Engineer: The target is the Surface antigen domain-containing protein from unclassified Methylophaga.

Target sequence: MKGIIIMIATGLSLTINVFAETSNLEFLAGVEAGIDTATAMSDTDLEHTQHVLSAQPIGVAKSWYNEGTSTLYNIKIVKYFQQDKLACVNYDLMVQHNESLDIKPLTACLNHQGNWIASLS

Starting nanobody: QVQLQESGGGLVAAGGSLRLSCAASGNIFGRGYAGWYRQAPGKERELVASISRGGITRYADSVKGRFTISRDNAKNTVYLAMASLKPEDTAVYYCAAIEVESASAPVLLEPFYQYWGQGTQVTVSS

Modelled complex:
């Protein structure tokens, strides 16, 4: 029924499927760290975030340091819940850069592809 | 879950010395940061000393030259040697720790610490 189209492109939008969806941009959990470009998560940080949100026990913090951006990240899972039939998580993201600290209470939900997606409030 | 237990607090005359110990129930001090914080009545909790995963130490200006943080990974214990104590050092002293998955040694701000002891009272009489 559905056509599966693999599109490898560098553009802002790319669609090959005749039935393409153009209105639903999804952002990986952790994009909220990018208050400015200095603290934005790299692809590796975003991948690490996916693993932490999938595997970390409630209440146990996970910290890592990106030497390339001089940014320290910490994630602690607060709880898991269900919203609109999706598995969701509340977590605290702490971001430290140059002795400046930002703490963000955030929410992410799993999409159909198995990725934790930022839930913009 | 890692539990931290402080010991070695008490009453001491000004100019005296104390050595605080912080024992952990799990192997945390070789895998992360440890820190000593203190809180006097009516004041915010403040960093006293910290030691990074790589062994780099940091001290509050008010205690430099008088206090020494050290770590014994075989005993899973962190120490604070306090010398030349002053009445203004009177506070509850807390041990804190967190595991960090990096080889680098950035300054670690207080909200990153996950595990905290119950605190030990240090009172310096004038």
């Amino acid at each position: 029924m559905k056509g599966i189209i693999i599109m490898i492109a560098t553009g802002l939008s790319l669609t090959i499927n005749v039935f393409a969806e153009t209105s639903n941009l999804e952002f990986l959990a952790g994009v909220e760290a990018g208050i400015d470009t200095a603290t934005a998560m790299s692809d590796t940080d975003l991948e690490h975030t996916q693993h932490v949100l999938s595997a970390q026990p409630i209440g146990v913090a996970k910290s890592w340091y990106n030497e390339g951006t001089s940014t320290l990240y910490n994630i602690k899972i607060v709880k898991y819940f269900q919203q609109d039939k999706l598995a969701c998580v509340n977590y605290d993201l702490m971001v430290q850069h140059n002795e400046s600290l930002d703490i963000k209470p955030l929410t992410a939900c799993l999409n159909h592809q198995g990725n934790w997606i930022a839930s913009l409030s | 879950q890692v539990q931290l237990q402080e010991s070695g607090g008490g009453l001491v005359a000004a100019g005296g010395s104390l050595r605080l110990s912080c024992a952990a129930s799990g192997n945390i001090f070789g895998r992360g940061y440890a820190g000593w914080y203190r809180q006097a009545p009516g004041k915010e909790r403040e960093l006293v000393a910290s030691i990074s995963r790589g062994g780099i130490t940091r001290y509050a200006d008010s205690v430099k030259g008088r206090f020494t943080i050290s770590r014994d990974n075989a005993k899973n214990t962190v120490y604070l040697a306090m010398a030349s104590l002053k009445p203004e050092d009177t506070a509850v002293y807390y041990c804190a720790a967190i595991e960090v998955e990096s080889a680098s040694a950035p300054v670690l701000l207080e909200p990153f610490y996950q595990y905290w002891g119950q605190g030990t009272q240090v009172t310096v009489s004038s």

Analyst: All structures and binding effects here are computed with a model rather than measured.

Engineer: Before I put Q114D on the order sheet, tell me: does it hurt binding to the target?

Analyst: Yes, predicted binding suffers. The binder's Q114, numbered sequentially along the chain, sits in CDR3. It hydrogen-bonds to the backbone of target G59 and A61 and rests against V60 and A61. The variant has no reliable pose, perhaps because aspartate is shorter and lacks glutamine's hydrogen-bond donor.

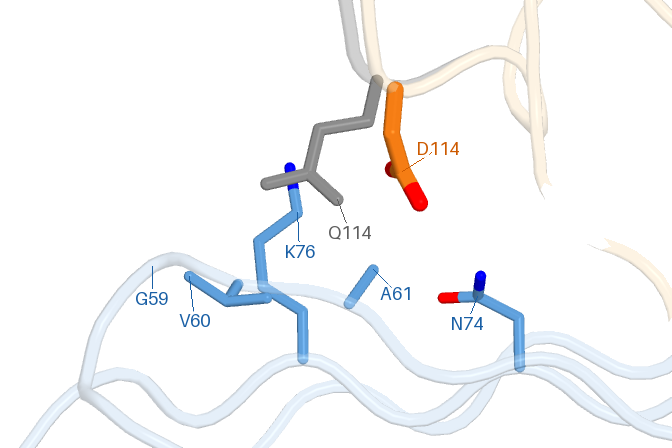
Close-up of Q114D near target G59, V60 and A61, with the old side chain gray, the new one orange and target residues blue. Each close-up shows one of several predicted models, with close polar atoms joined by dashes; the description keeps to bonds found in a majority of the models.

Engineer: Does F112I leave the binder's affinity intact?

Analyst: No, predicted affinity drops. F112, also in CDR3, lies against target L72, N74, M94, Q96 and L101, a partly hydrophobic strand surface. Isoleucine is nonpolar too, but the model cannot place this variant with confidence. Its branch next to the backbone may fit poorly.

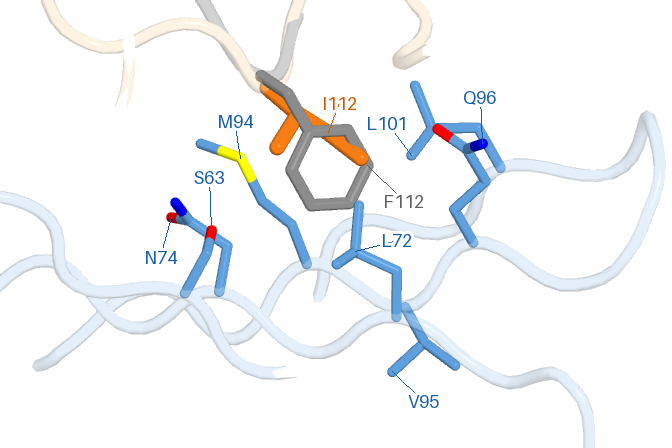
Close-up of F112I with target L72, N74, M94, Q96 and L101.

Engineer: Would you expect F112D to loosen the hold on the target?

Analyst: Yes, I expect it to loosen, and the pose becomes uncertain. A short, charged side chain is probably a poor substitute for a ring covering target L72, M94 and L101.

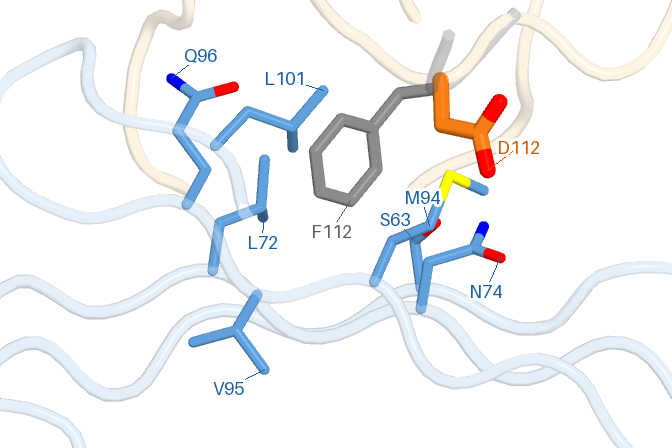
Close-up of F112D, laid onto the parent's pose, with target L72, M94 and L101.

Engineer: What does L108Y do to binding?

Analyst: It weakens predicted binding. The binder's L108, in CDR3, makes a nonpolar contact with target L72. With tyrosine no dependable arrangement emerges, so I can only suggest that the larger, rigid ring is hard to accommodate.

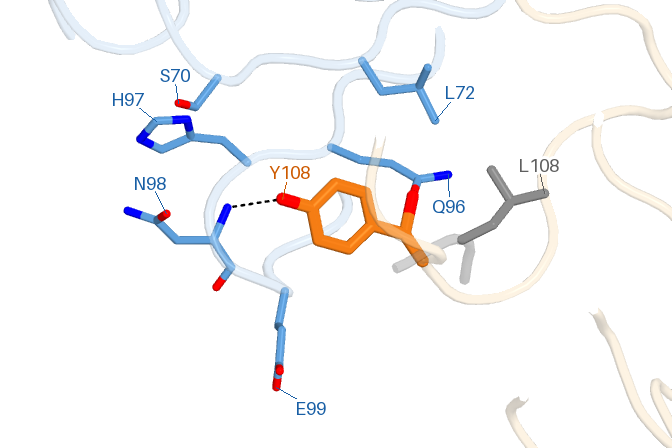
Close-up of L108Y with target S70, L72 and Q96.

Engineer: Does F112W weaken binding?

Analyst: Yes, in the model it does. Tryptophan stays aromatic, but may be too bulky for the spot phenylalanine occupies by target L72, M94 and L101. Its own contacts are unresolved.

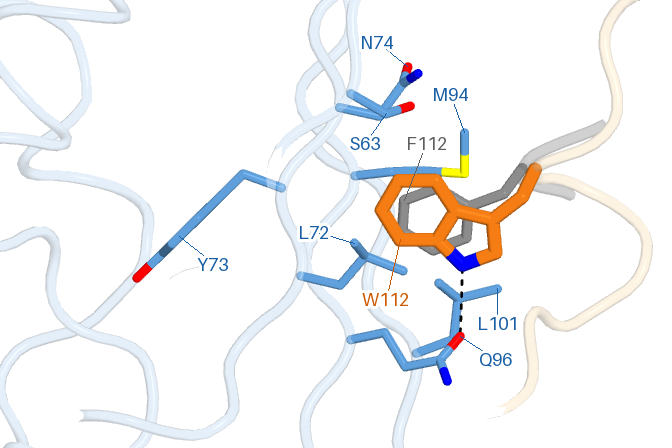
Close-up of F112W with target L72, N74, M94 and L101.

Engineer: Before I order F112Y, does it hurt binding?

Analyst: Yes, computed binding suffers, and the docking is again unsettled. Tyrosine adds only a hydroxyl, so the phenylalanine site may have little tolerance for extra length or polarity.

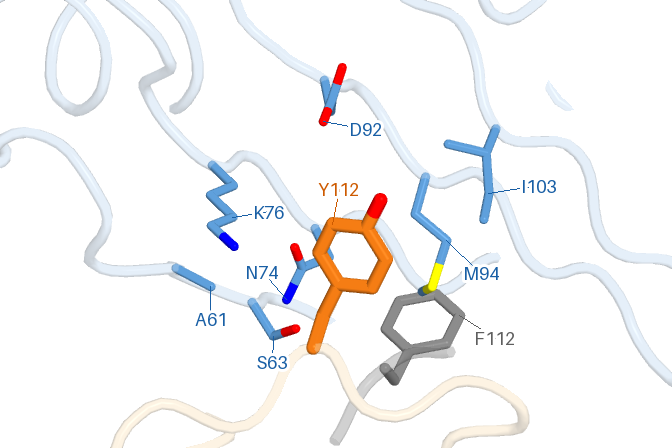
Close-up of F112Y with target N74, K76, D92 and M94.

Engineer: Does E101R leave affinity intact?

Analyst: No, modelled affinity falls. The binder's E101, in CDR3, leans on target K62, forms a salt bridge with it and makes a backbone-to-backbone hydrogen bond with S63. Arginine gives no trustworthy pose, plausibly because it puts positive charge beside that lysine.

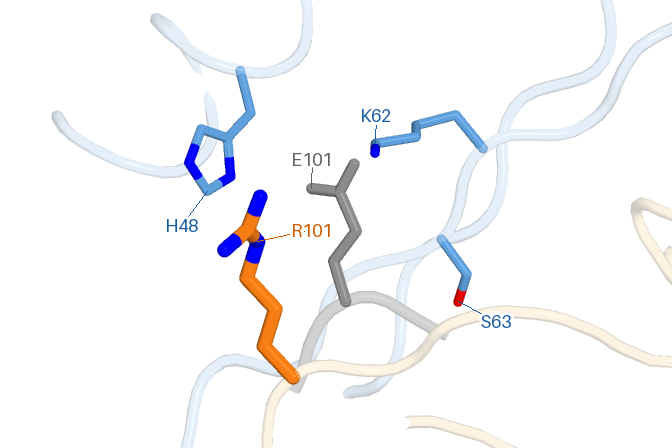
Close-up of E101R with target H48, K62 and S63.

Engineer: Would you expect L109G to loosen the hold?

Analyst: Yes, the predicted hold loosens. The binder's L109 makes a backbone hydrogen bond to target Q96 and nestles against target Q96 and E99. Glycine removes the side chain and makes CDR3 more flexible, either of which could explain why the variant finds no clear placement.

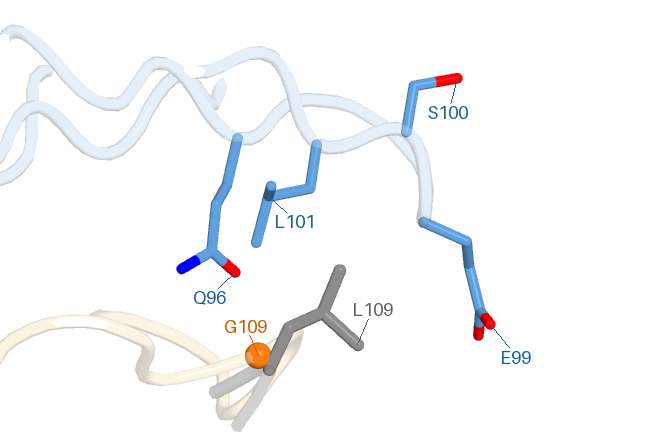
Close-up of L109G with target Q96, E99 and L101.

Engineer: What does E101D do to binding?

Analyst: It strengthens predicted binding, so this variant becomes the parent. D101 keeps the backbone bond to target S63 and now touches W64. It gives up the contact with target K62, but the binder's E99 takes over the salt bridge. The shorter acid may fit better while preserving a favorable charge.

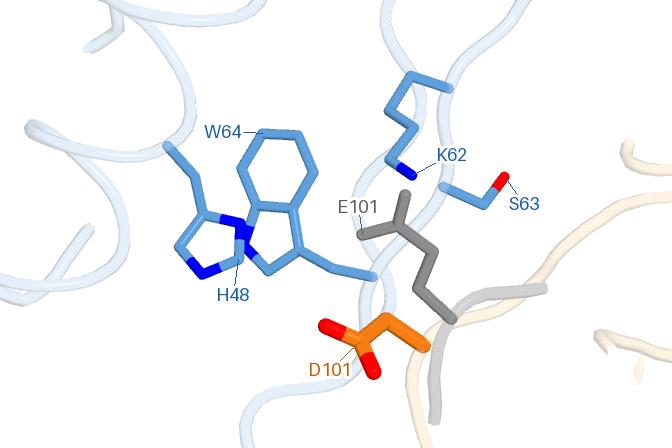
Close-up of E101D with target K62, S63 and W64.

Engineer: Does L109I weaken binding?

Analyst: Yes, sharply, according to the prediction, which offers no credible pose. Isoleucine is leucine's size but branches closer to the backbone, which might disturb the hydrogen bond to target Q96 or the packing on Q96 and E99. Taken with glycine, this suggests leucine's particular shape matters.

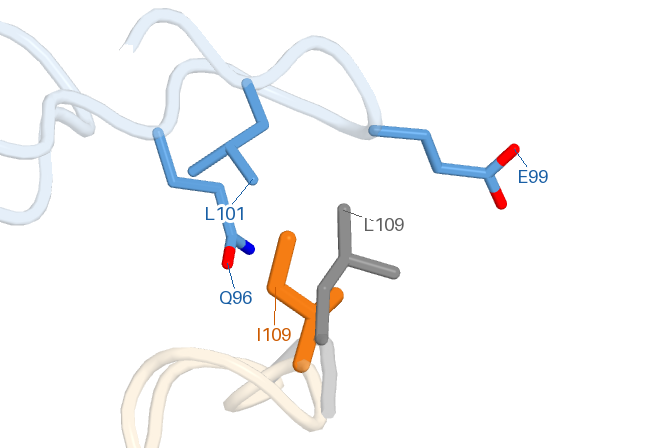
Close-up of L109I with target Q96, E99 and L101.

Engineer: Before S104H goes on the order sheet, does it hurt binding?

Analyst: Yes, predicted binding suffers. The binder's S104, in CDR3, hydrogen-bonds to E67 in a target loop. Histidine loses that bond and only grazes target Y65 and E67. The binder's A105 gains contact with Y65, but that apparently doesn't compensate.

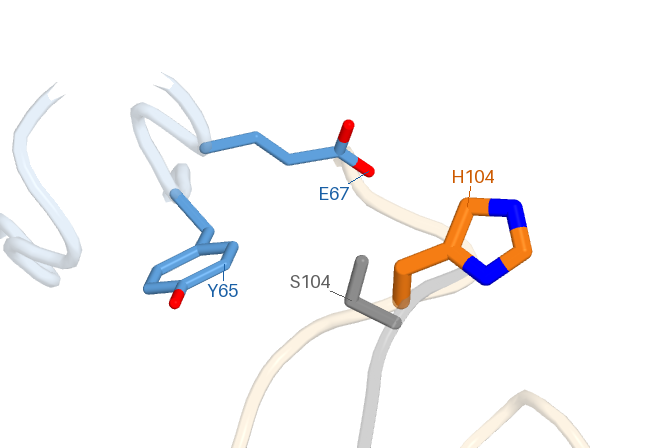
Close-up of S104H with target Y65 and E67.

Engineer: Does F112L leave affinity intact?

Analyst: Predicted affinity actually increases, and F112L joins E101D in the parent. Leucine still meets target L72, N74, M94, Q96 and L101, dropping only the Y73 contact that phenylalanine makes in this background. Elsewhere, binder D101 meets target K62, binder S102 hydrogen-bonds to the Y65 backbone, and binder L109 reaches target L101. A smaller nonpolar side chain, branched farther out than isoleucine, may let the loop settle better.

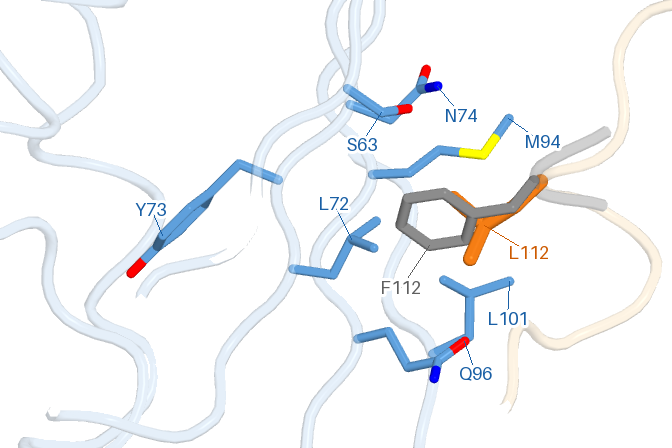
Close-up of F112L with target L72, Y73, N74, M94, Q96 and L101.

Engineer: Would you expect I98Y to loosen the hold?

Analyst: Yes, I expect it to loosen greatly. The binder's I98, early in CDR3, only brushes target A61, S63 and N74, and with tyrosine the complex is poorly defined. Such light contacts don't explain so large a loss. The ring might crowd the interface or reshape CDR3.

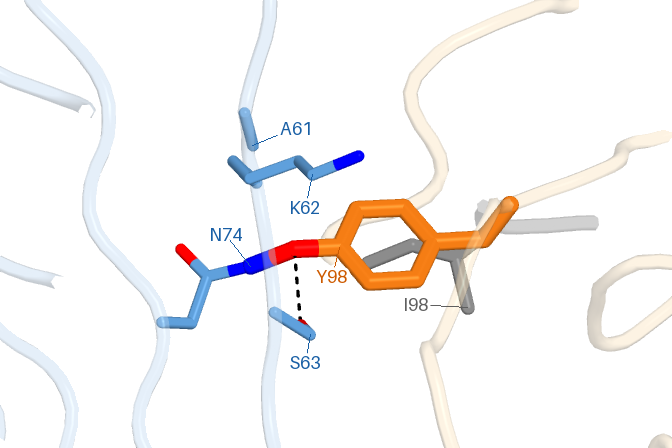
Close-up of I98Y with target A61, S63 and N74.

Engineer: What does P106M do to binding?

Analyst: Nothing notable; predicted binding holds about steady, and the parent keeps proline. The binder's P106 rests on target Y65, and methionine extends that contact to L72 and Q96. However, binder E99 loses its salt bridge with target K62, and binder S104 its hydrogen bond to E67. The gains and losses may cancel.

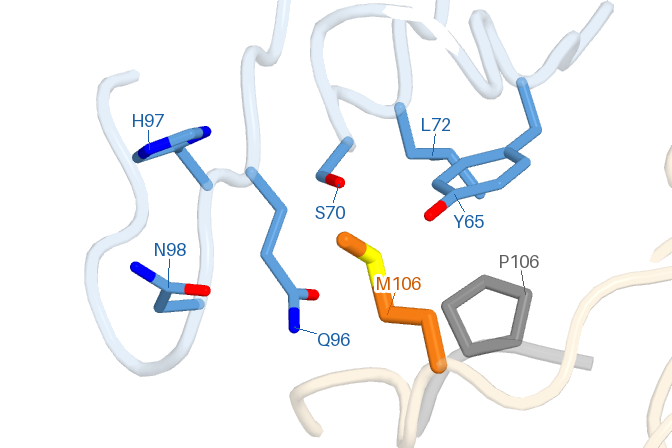
Close-up of P106M with target Y65, L72 and Q96.

Engineer: Does V100L weaken binding?

Analyst: No, it strengthens modelled binding and is carried forward. The binder's V100, in CDR3, touches target S63, while the longer leucine also reaches W64 and L72. The backbones of binder A103 and S104 gain hydrogen bonds to target E67, and binder V107 meets target E99. Binder E99 and D101, both paired with target K62 in the parent, lose those salt bridges. Better packing and the new bonds seem to outweigh that.

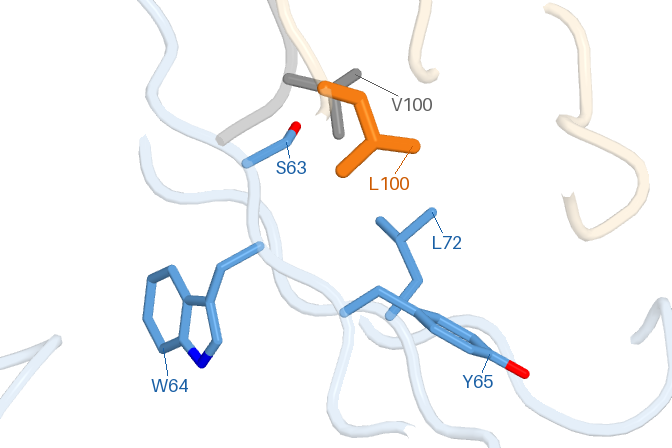
Close-up of V100L with target S63, W64 and L72.

Engineer: Before I add L112F to the order, does it hurt binding?

Analyst: Yes, computed binding suffers, so leucine stays. Phenylalanine keeps leucine's partners and adds target Y73, while binder P106 and L108 meet target L72 and binder P111 meets M94. These added contacts don't explain the decline, but the preference for leucine now holds both with and without V100L.

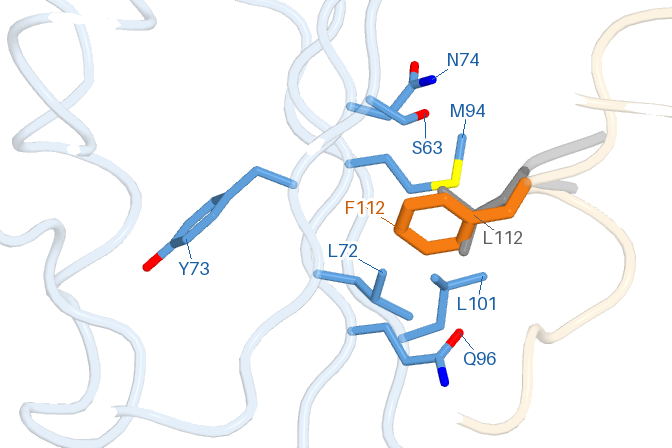
Close-up of L112F with target L72, Y73, N74, M94, Q96 and L101.

Engineer: Does S104V leave affinity intact?

Analyst: No, predicted affinity drops. Serine bonds to target E67 through both backbone and side chain, whereas valine merely sits against Y65 and E67. Binder A103 also loses its bond to E67, and binder S102 its contact with Y65. As with histidine, the cost probably comes from losing a small, well-placed hydrogen-bond donor.

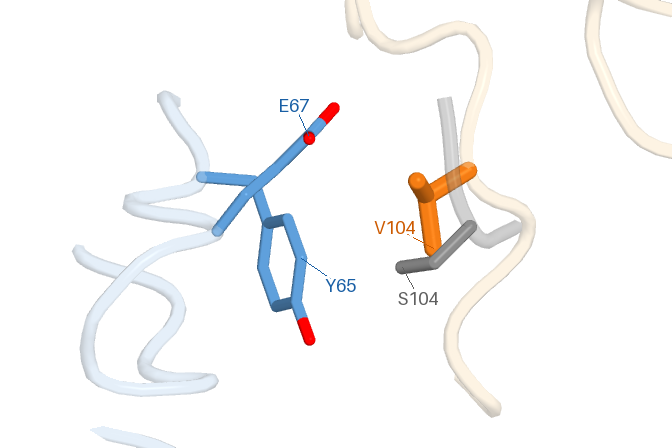
Close-up of S104V with target Y65 and E67.

Engineer: Would you expect S102G to loosen the hold?

Analyst: Yes, the predicted hold loosens considerably. The binder's S102 lies against target Y65, but glycine makes no consistent contact with the target. The backbone bonds from binder A103 and S104 to target E67 also disappear, suggesting that serine helps keep this stretch of CDR3 in position.

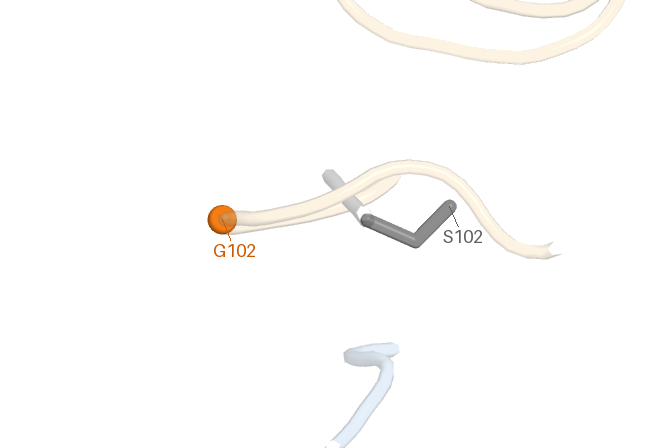
Close-up of S102G, with the parent binder laid onto the variant's pose and no target residues drawn.

Engineer: Which design comes out best overall?

Analyst: The one carrying V100L, E101D and F112L. It is predicted to bind far better than the starting nanobody, with a confidently modelled interface.

Final sequence: QVQLQESGGGLVAAGGSLRLSCAASGNIFGRGYAGWYRQAPGKERELVASISRGGITRYADSVKGRFTISRDNAKNTVYLAMASLKPEDTAVYYCAAIELDSASAPVLLEPLYQYWGQGTQVTVSS

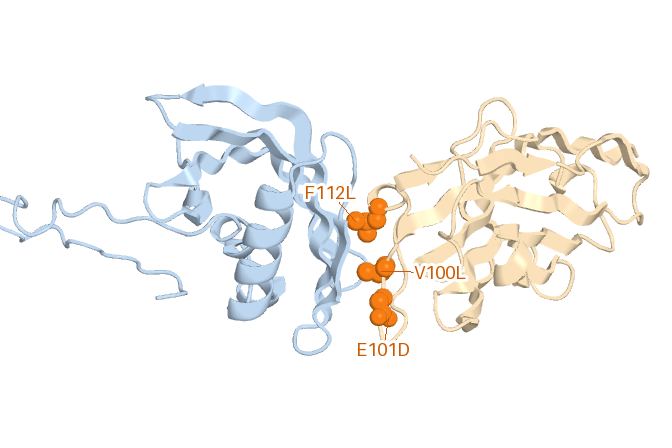
The whole final complex, with the target pale blue, the binder pale orange and the side chains that differ from the start as orange spheres.

Engineer: So what does this target want from a binder?

Analyst: The predictions favor a CDR3 that lays closely fitting nonpolar side chains across the target's strands. Leucine is preferred at binder position 100, against target S63, W64 and L72; at 109, against target Q96 and E99; and at 112, against target L72, N74, M94, Q96 and L101. Binder P106 on target Y65 and P111 on target L101 extend that packing, and methionine is tolerated at 106.

They also favor keeping the polar anchors: binder S102 against target Y65, A103 and S104 bonded to E67, the backbones of V107 and L109 bonded to Q96, and Q114 bonded to the G59 and A61 backbone. Aspartate is preferred at binder 101, although the final design has no salt bridge with target K62.

On the binder, the predictions argue against aromatic rings at 98, 108 and 112, isoleucine at 109 and 112, glycine at 102 and 109, histidine or valine at 104, arginine at 101, and aspartate at 112 and 114. They favor precise shape and preserved hydrogen bonds over added bulk.